# Changes to a minibinder against RimM

The target is ribosome maturation factor RimM from Hydrogenothermaceae.

Target sequence: MKREDMVVAGKLHSTHGVKGNLKLELFHEKIRLPNIVYVEDEETKKLVPLEIEFIDRVKKLIKFKGYDTPEKAKEISQKLIYIPQENLPKLNKDEYYIFQIEGCEIVFKDKIVGKVEKVDDRLPQVYLIIKCKDDKIRYLPFINQFVKTVDVENKKIIITPPEGWFSL

Starting binder sequence: GDEDFEFVIRDEDGGPHYYVRKPPETPRSRLFREFRRRVRRRARDLSPTAIMKIAAEVFKRFGNRLPLEELVEKAMEIVERVRRRR

This is the structural model for those sequences.
């Protein structure tokens, strides 16, 4: 499975107890892990499958088949957990994962005018950071007024920006 | 590559898995947008990224307490410090 089709869903922390349990951090409360998740092998840099034996979401613990001792479990501690993109929780129709938005072409008046370089969600509102064809970086609020269509399948976002937005 | 990590999703506290909504604009987000616009108009010599960083920091500290005009002046104090160091 291609690495580009994978997303990070969580992180394994330190071992817990003597039976090979690991502390688990899921990056979103709605994530449901499939039976098989992936971690990066540090030598090969390839994603290696791990089969879940059980998970305790209340205690935030996870156990993988074949990792039956603290020593063995420590081999995968501190690693990120990857899952296929299709295993992400289904969102409501007005909600988008950031990876679906980043890299989208920005369309204005039926012309491609730029590409989403990054989504900034730490501001008082969500902004698209857009690299325009004139090589300028412009910020556009991610709101209904300025973003008409988000076509995640075709990686295109149709915008209706405020007057004068391109003059900046 | 770095592209693989651009698709990482975090929750609010540093988890890379998160999603965003496309809402109607709120009064608070409109205030921030107008605030940033005014600072940018007076500080065209600074990059858009620098202006956004200044605006976000000022809004975080004062956005609940100061009217728009005072927020702009707070941001311009920082802009002037940046100008003097260049």
């Amino acid at each position: 499975m291609k690495r580009e089709d994978m997303v990070v869903a969580g992180k394994l922390h330190s071992t817990h107890g003597v039976k090979g349990n690991l502390k688990l951090e899921l990056f979103h409360e709605k994530i449901r892990l499939p039976n098989i998740v992936y971690v990066e092998d540090e030598e090969t840099k390839k994603l290696v499958p791990l089969e879940i034996e059980f998970i305790d979401r209340v205690k935030k613990l996870i156990k993988f088949k074949g990792y039956d001792t603290p020593e063995k479990a420590k081999e995968i501690s501190q690693k990120l957990i990857y899952i296929p993109q299709e295993n992400l929780p289904k969102l409501n129709k007005d909600e988008y994962y950031i990876f679906q938005i980043e890299g989208c072409e920005i369309v204005f008046k039926d012309k491609i005018v730029g590409k989403v370089e990054k989504v900034d969600d730490r501001l008082p509102q969500v902004y698209l950071i857009i690299k325009c064809k004139d090589d300028k970086i412009r910020y556009l609020p991610f709101i209904n007024q300025f973003v008409k269509t988000v076509d995640v399948e075709n990686k295109k976002i149709i915008i209706t920006p405020p007057e004068g937005w391109f003059s900046l | 590559g770095d592209e693989d990590f651009e698709f990482v999703i975090r929750d609010e506290d540093g988890g890379p898995h998160y999603y965003v909504r496309k809402p109607p604009e709120t009064p608070r987000s409109r205030l921030f947008r107008e605030f940033r616009r005014r600072v940018r108009r007076r500080a065209r010599d600074l990059s858009p990224t620098a202006i956004m960083k200044i605006a976000a920091e000022v809004f975080k500290r004062f956005g609940n307490r100061l009217p728009l005009e005072e927020l702009v002046e707070k941001a311009m104090e920082i802009v002037e410090r940046v100008r003097r160091r260049r």

All structures and outcomes here are computed predictions, not measurements, and real binding may differ.

Step 1. The binder takes F32→R + F59→M. F32, in its first helix, rests against target P124 and Y127, and F59, in its second, also meets P124. For this variant, the predicted strength of binding shrinks, and the starting sequence remains the working design. The variant cannot be placed reliably on the target. Aromatic rings stack well against proline, so losing both plausibly undoes this patch, though neither change is tested alone.

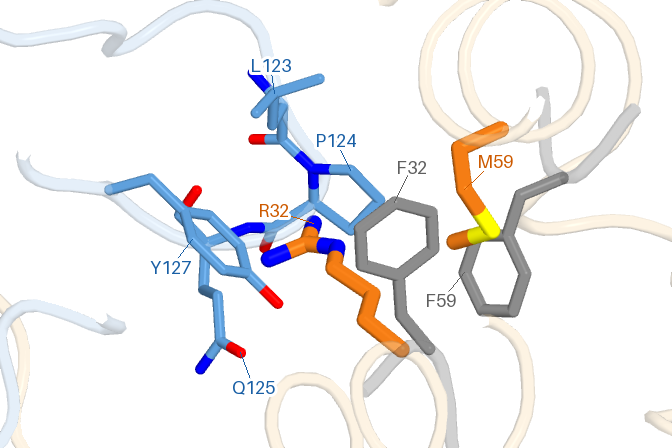
F32→R + F59→M overlaid on the earlier pose near target P124 and Y127, with old side chains gray, new ones orange and target residues blue. Each close-up shows one of several predicted models, with close polar atoms joined by dashes; the text counts only contacts that most of the models share.

Step 2. Y18→K changes a binder loop residue that only grazes target H28, Y97 and I98. The computed verdict is neutral, and the change is not kept. In an adjusted pose, K18 forms a salt bridge with target D121 and a backbone hydrogen bond with I98. An exposed charge pair competes with water, which may explain why it adds so little.

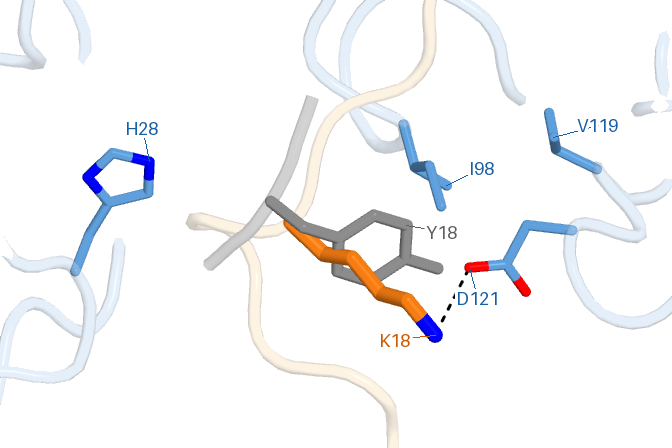
Y18→K with target H28, I98, V119 and D121.

Step 3. V8→I lengthens a side chain in the binder's opening loop, where valine makes no lasting contact with the target. The prediction is no change in binding, so V8 stays. The binder settles differently, but isoleucine finds no steady partner either.

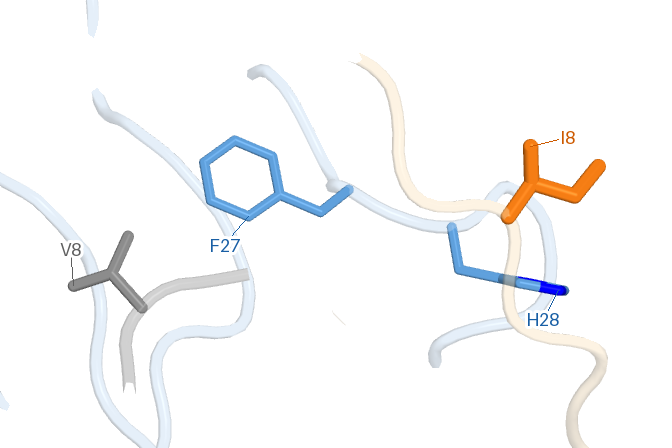
V8→I near target F27 and H28, with the old binder overlaid on the new pose.

Step 4. R33→Y alters the binder's first helix, where arginine lies against target P141 and F146. Predicted binding grows stronger, and this variant becomes the working design. The binder repositions, with Y33 against target P141 and P162, while binder S29 loses its packing against Q125. A flat, uncharged ring probably suits this nonpolar, proline-rich surface better than a flexible, charged chain.

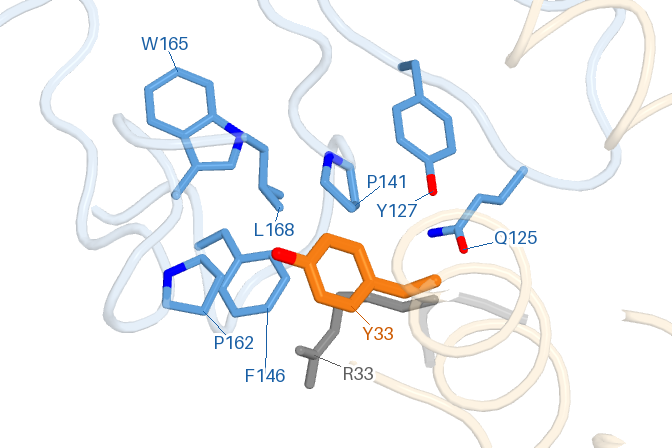
R33→Y among target P141, F146, P162 and W165.

Step 5. In E25→D + A56→D, binder loop residue E25 starts against target I143 and Q145, while A56, in the second helix, brushes L123 and P124. The computed verdict is a large loss, and the pair is dropped. No dependable binding arrangement emerges. Aspartate at 56 would put a charge beside nonpolar residues, a likely cost, but the shorter side chain at 25 could also contribute.

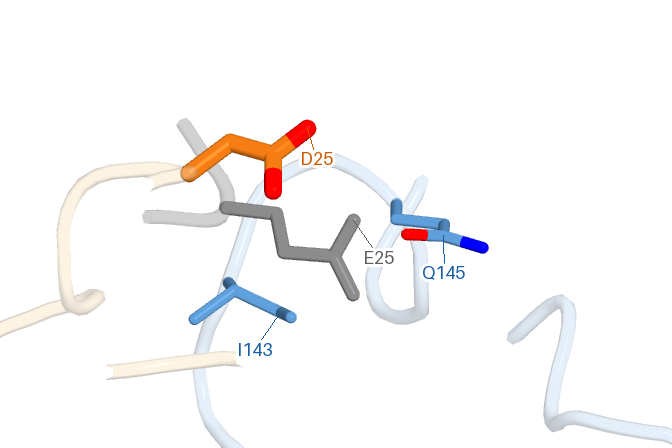
E25→D overlaid on the earlier pose beside target I143 and Q145.

Step 6. E25→K + R40→Y reverses the binder's charge next to target I143 and Q145 and replaces a first-helix arginine that just reaches target L168. The result is a much worse predicted binder, which is set aside. Its position on the target is uncertain, so there are no trustworthy new contacts to read, and the damage cannot be assigned to either change.

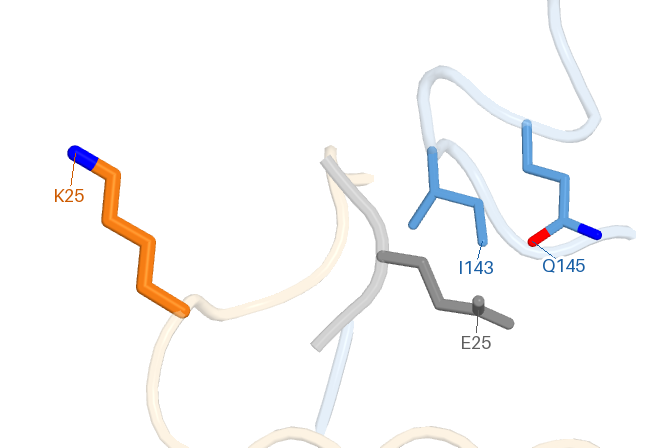
E25→K overlaid on the earlier pose beside target I143 and Q145.

Step 7. D13→E + R36→H pairs a binder loop residue that has no stable target contact with a first-helix arginine that skims target Y139 and L168. Predicted binding strength grows greatly, and both changes enter the working design. Neither new residue holds a steady contact, although binder R40 now sits against target L168. Removing a long, charged side chain might let the helix settle, but the contacts do not explain so large a gain or show which change supplies it.

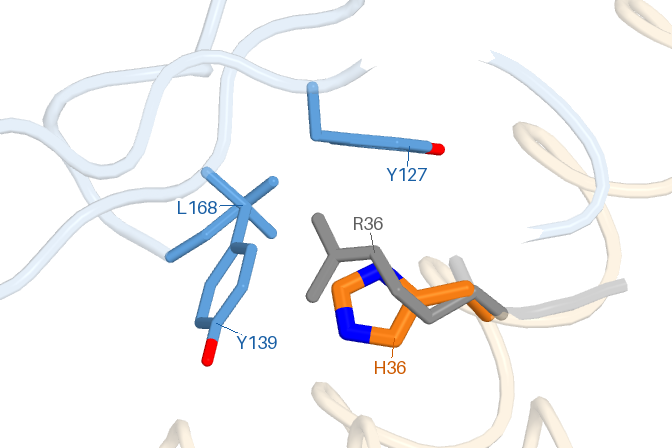
R36→H near target Y127, Y139 and L168.

Step 8. R10→E + H17→S changes two binder loop residues. R10 has no regular partner on the target, and H17 lightly touches target I98 and D121. The computed verdict is neutral, and neither is adopted. The pose moves and S17 hydrogen-bonds to D121, while E10 stays unengaged. As in step 2, a new polar contact with D121 comes without a clear benefit.

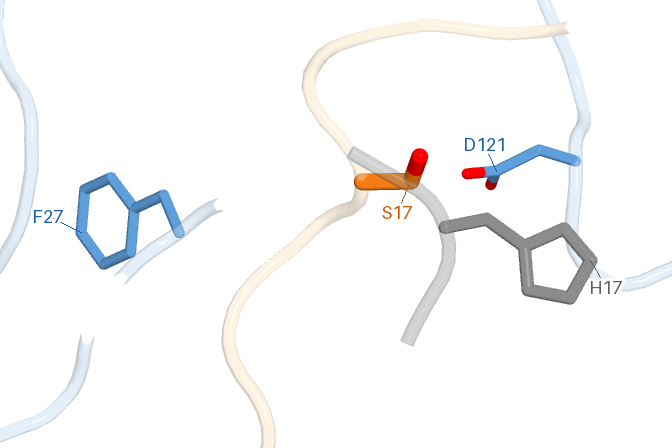
H17→S with target F27 and D121.

Step 9. Next comes Y18→P + R37→M. In the working design, binder Y18 now leans on target F27 and shares a backbone hydrogen bond with I98, while R37, in the first helix, meets L168. The variant is a better predicted binder, and both changes carry forward. P18 and M37 preserve those contacts, and binder P48 gains one with target I137. Proline may stiffen the loop just before the binder's strand, and methionine offers leucine an uncharged partner. Either could account for the gain.

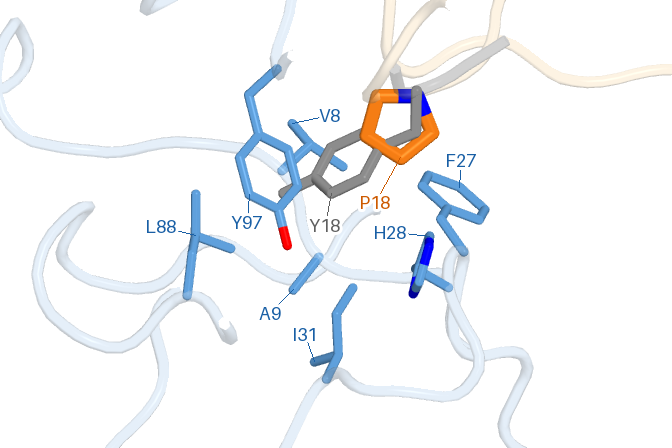
Y18→P with target F27, H28 and Y97 among the surrounding residues.

Step 10. E6→D + F7→Y makes conservative swaps in the binder's opening loop, at positions with no consistent target contact. Predicted binding strength holds, and the working design stays as it is. The replacements are just as detached, which probably explains the lack of effect.

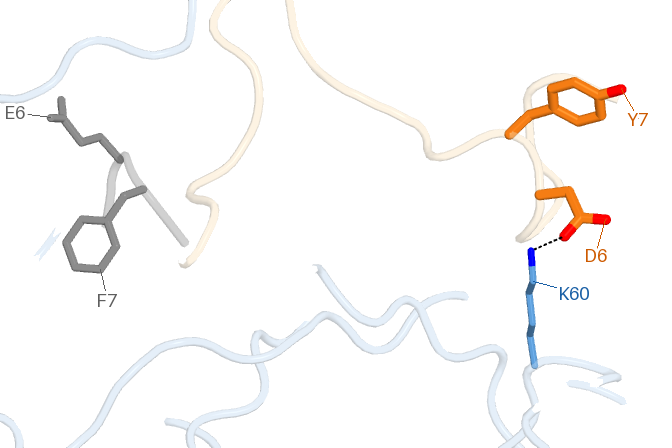
E6→D + F7→Y near target K60, with the old binder overlaid on the new pose.

Step 11. F32→Y + Y33→W enlarges neighboring rings on the binder's first helix. F32 contacts target P124 and Y127, and Y33 by now contacts P141, F146 and P162. The computed verdict is a large loss, so both are discarded. W33 keeps the same partners, but Y32 trades P124 for Q125 as the binder moves. Binder H17 picks up target F99 and H36 hydrogen-bonds to Y127, while M52 loses Y127 and S29 loses its backbone hydrogen bond to Q125. The added bulk may push the helices out of their fit, though the two changes cannot be separated.

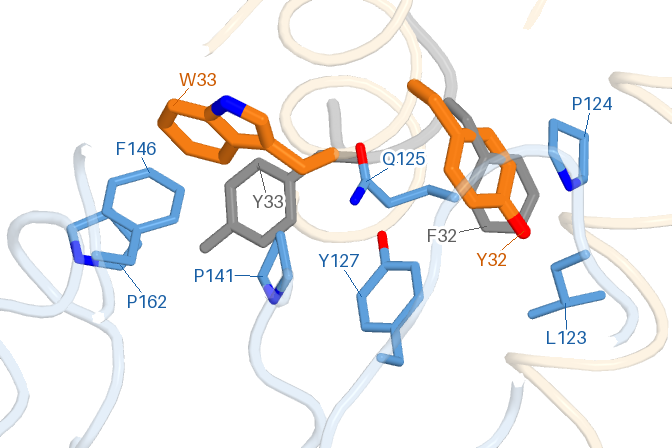
F32→Y + Y33→W with target P124, Q125, Y127, P141, F146 and P162.

Step 12. E25→W replaces the binder glutamate that lies along target I143 and Q145 and makes a backbone hydrogen bond to Q145. This gives a much worse predicted binder and is not kept. W25 reaches target P141, I143 and F146 and hydrogen-bonds to Q145, and binder K22 gains packing against D94 and N144. However, the pose changes, binder P23 leaves target I143, and S29 loses its backbone bond to Q125. The large ring seems to win its contacts at the expense of its neighbors.

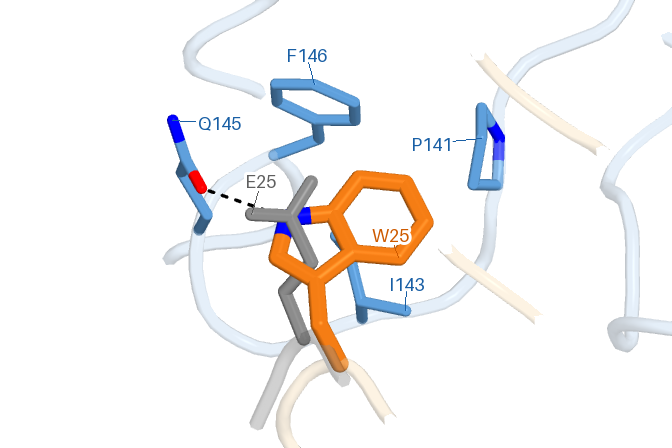
E25→W with target P141, I143, Q145 and F146.

Step 13. P24→I changes a residue in the same binder loop that has only glancing contact with target N144 and Q145. Predicted binding strength falls sharply, so proline stays. In the altered pose, I24 rests on N144 and binder K22 on target D94. These contacts do not explain the loss. Proline restricts the backbone, so its likely job is to shape the loop.

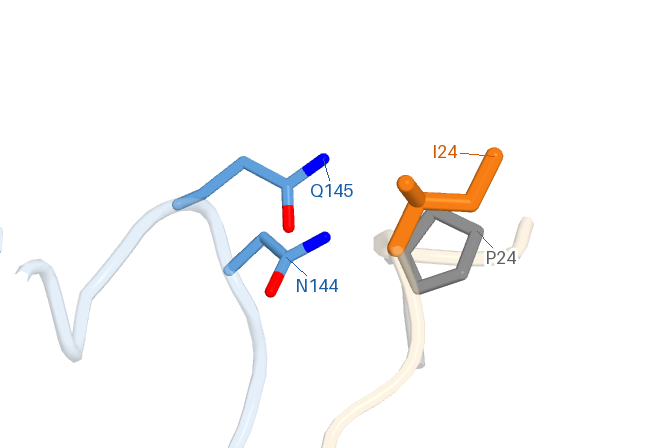
P24→I beside target N144 and Q145.

Step 14. E25→P + R40→N changes the binder's contact with target I143 and Q145 along with its helix contact to L168. The computed verdict is neutral, and the pair is not adopted. P25 retains only packing against Q145, and N40 still meets L168. As the pose adjusts, binder K22 loses target Y96, V150 and its hydrogen bond to N144, but nestles against N144 and bonds to the backbone of K148. Glutamate thus appears dispensable at 25, at least in this pairing, perhaps because compact proline suits the loop's shape.

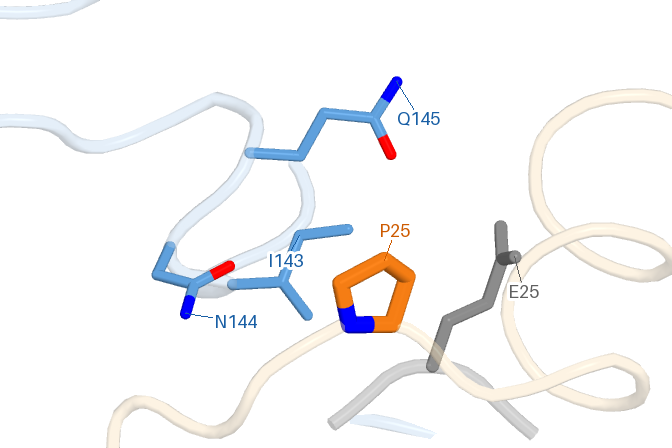
E25→P with target I143, N144 and Q145.

Step 15. Y33→L removes the binder ring that spans target P141, F146 and P162. The outcome is a much worse predicted binder, and tyrosine stays. The binder shifts, and L33 touches P141 and F146 but misses P162. Arginine also lacked that contact, which suggests that reach matters as well as nonpolar character. Reach alone may not suffice, since tryptophan touched P162 in the paired change of step 11.

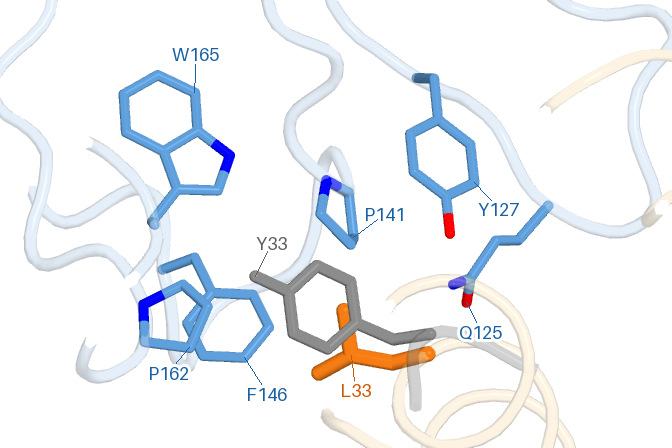
Y33→L with target P141, F146, P162 and W165.

Step 16. E3→A removes a charge near the start of the binder, where glutamate has no persistent target contact. Predicted binding strength is about the same, and the change is left out. Alanine is likewise clear of the target, so it probably has little to affect.

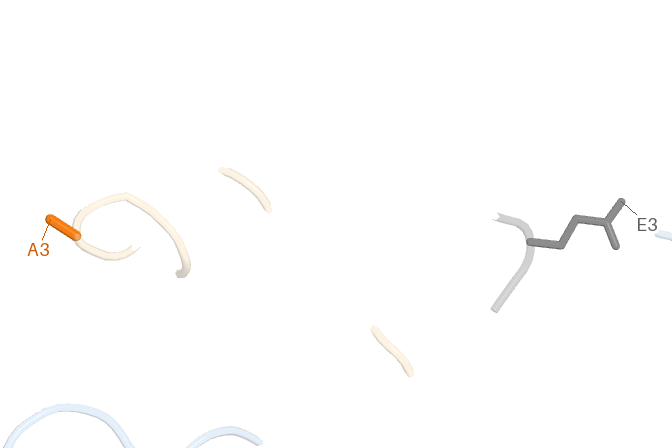
E3→A with the old binder overlaid on the new pose and no target residue close enough to draw.

Step 17. R44→K changes the loop between the binder's helices, where arginine hydrogen-bonds to the backbone of target S167. The computed verdict is neutral, and R44 is retained. Lysine only brushes S167 and L168, so the lost bond appears to contribute little.

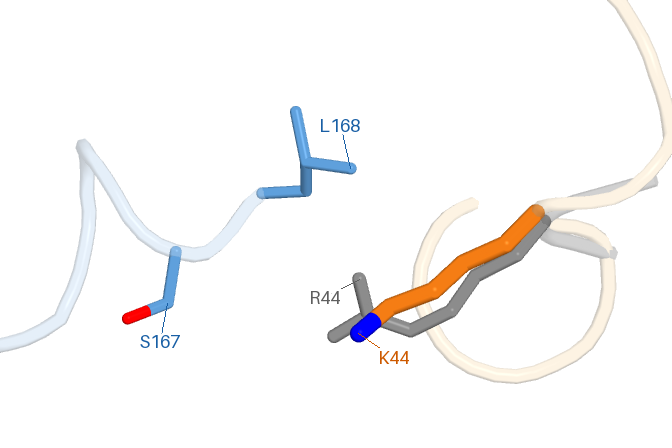
R44→K near target S167 and L168, with the old binder overlaid on the new pose.

The best design overall is the one from step 9, carrying D13→E + Y18→P + R33→Y + R36→H + R37→M. It is predicted to bind far better than the start, with a confidently modelled interface.

Final binder sequence: GDEDFEFVIRDEEGGPHPYVRKPPETPRSRLFYEFHMRVRRRARDLSPTAIMKIAAEVFKRFGNRLPLEELVEKAMEIVERVRRRR

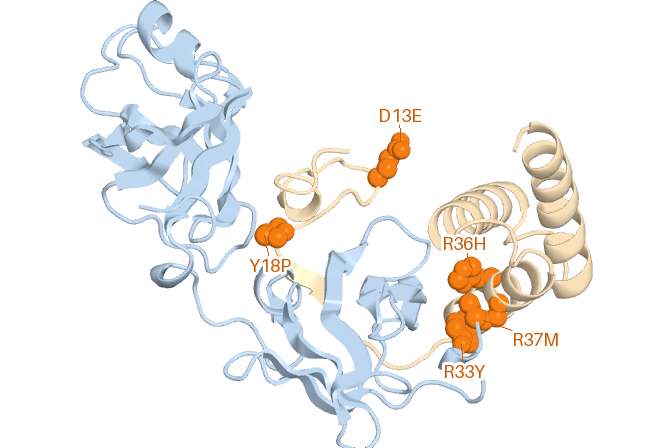
The final complex, with the target pale blue, the binder pale orange and side chains that differ from the start as orange spheres.

The predictions favor a binder that combines backbone pairing with closely fitted nonpolar side chains. Binder P18, V20, K22 and P23 make backbone hydrogen bonds with target I98, Y96, D94 and N144, respectively. Aromatic Y19 lies against target H28, L91, E95 and Y97, nonpolar V20 against I98, V126 and F142, and the long K22 side chain reaches toward V147 and V150. Positions 19 to 23 are never varied, so their value is inferred from contacts alone. In the adjoining binder loop, the predictions favor proline at 24 and glutamate, or possibly proline, at 25.

On the binder's helices, the best-supported choice is tyrosine at 33, spanning target P141, F146 and P162. The favored design also keeps phenylalanines at 32 and 59 against target P124, nonpolar M52 against L123, Y127 and Y139, and P48 against I137 and Y139, with polar S29 bonding to Q125. Binder H36 with E13, and M37 with P18, are supported only as pairs.

The predictions argue against tryptophan at binder position 25, isoleucine at 24 and leucine at 33. Less certainly, they discourage enlarging 32 and 33 together or placing charges beside target L123 and P124. Polar contacts with target D121 and changes in the binder's opening residues bring no clear predicted gain.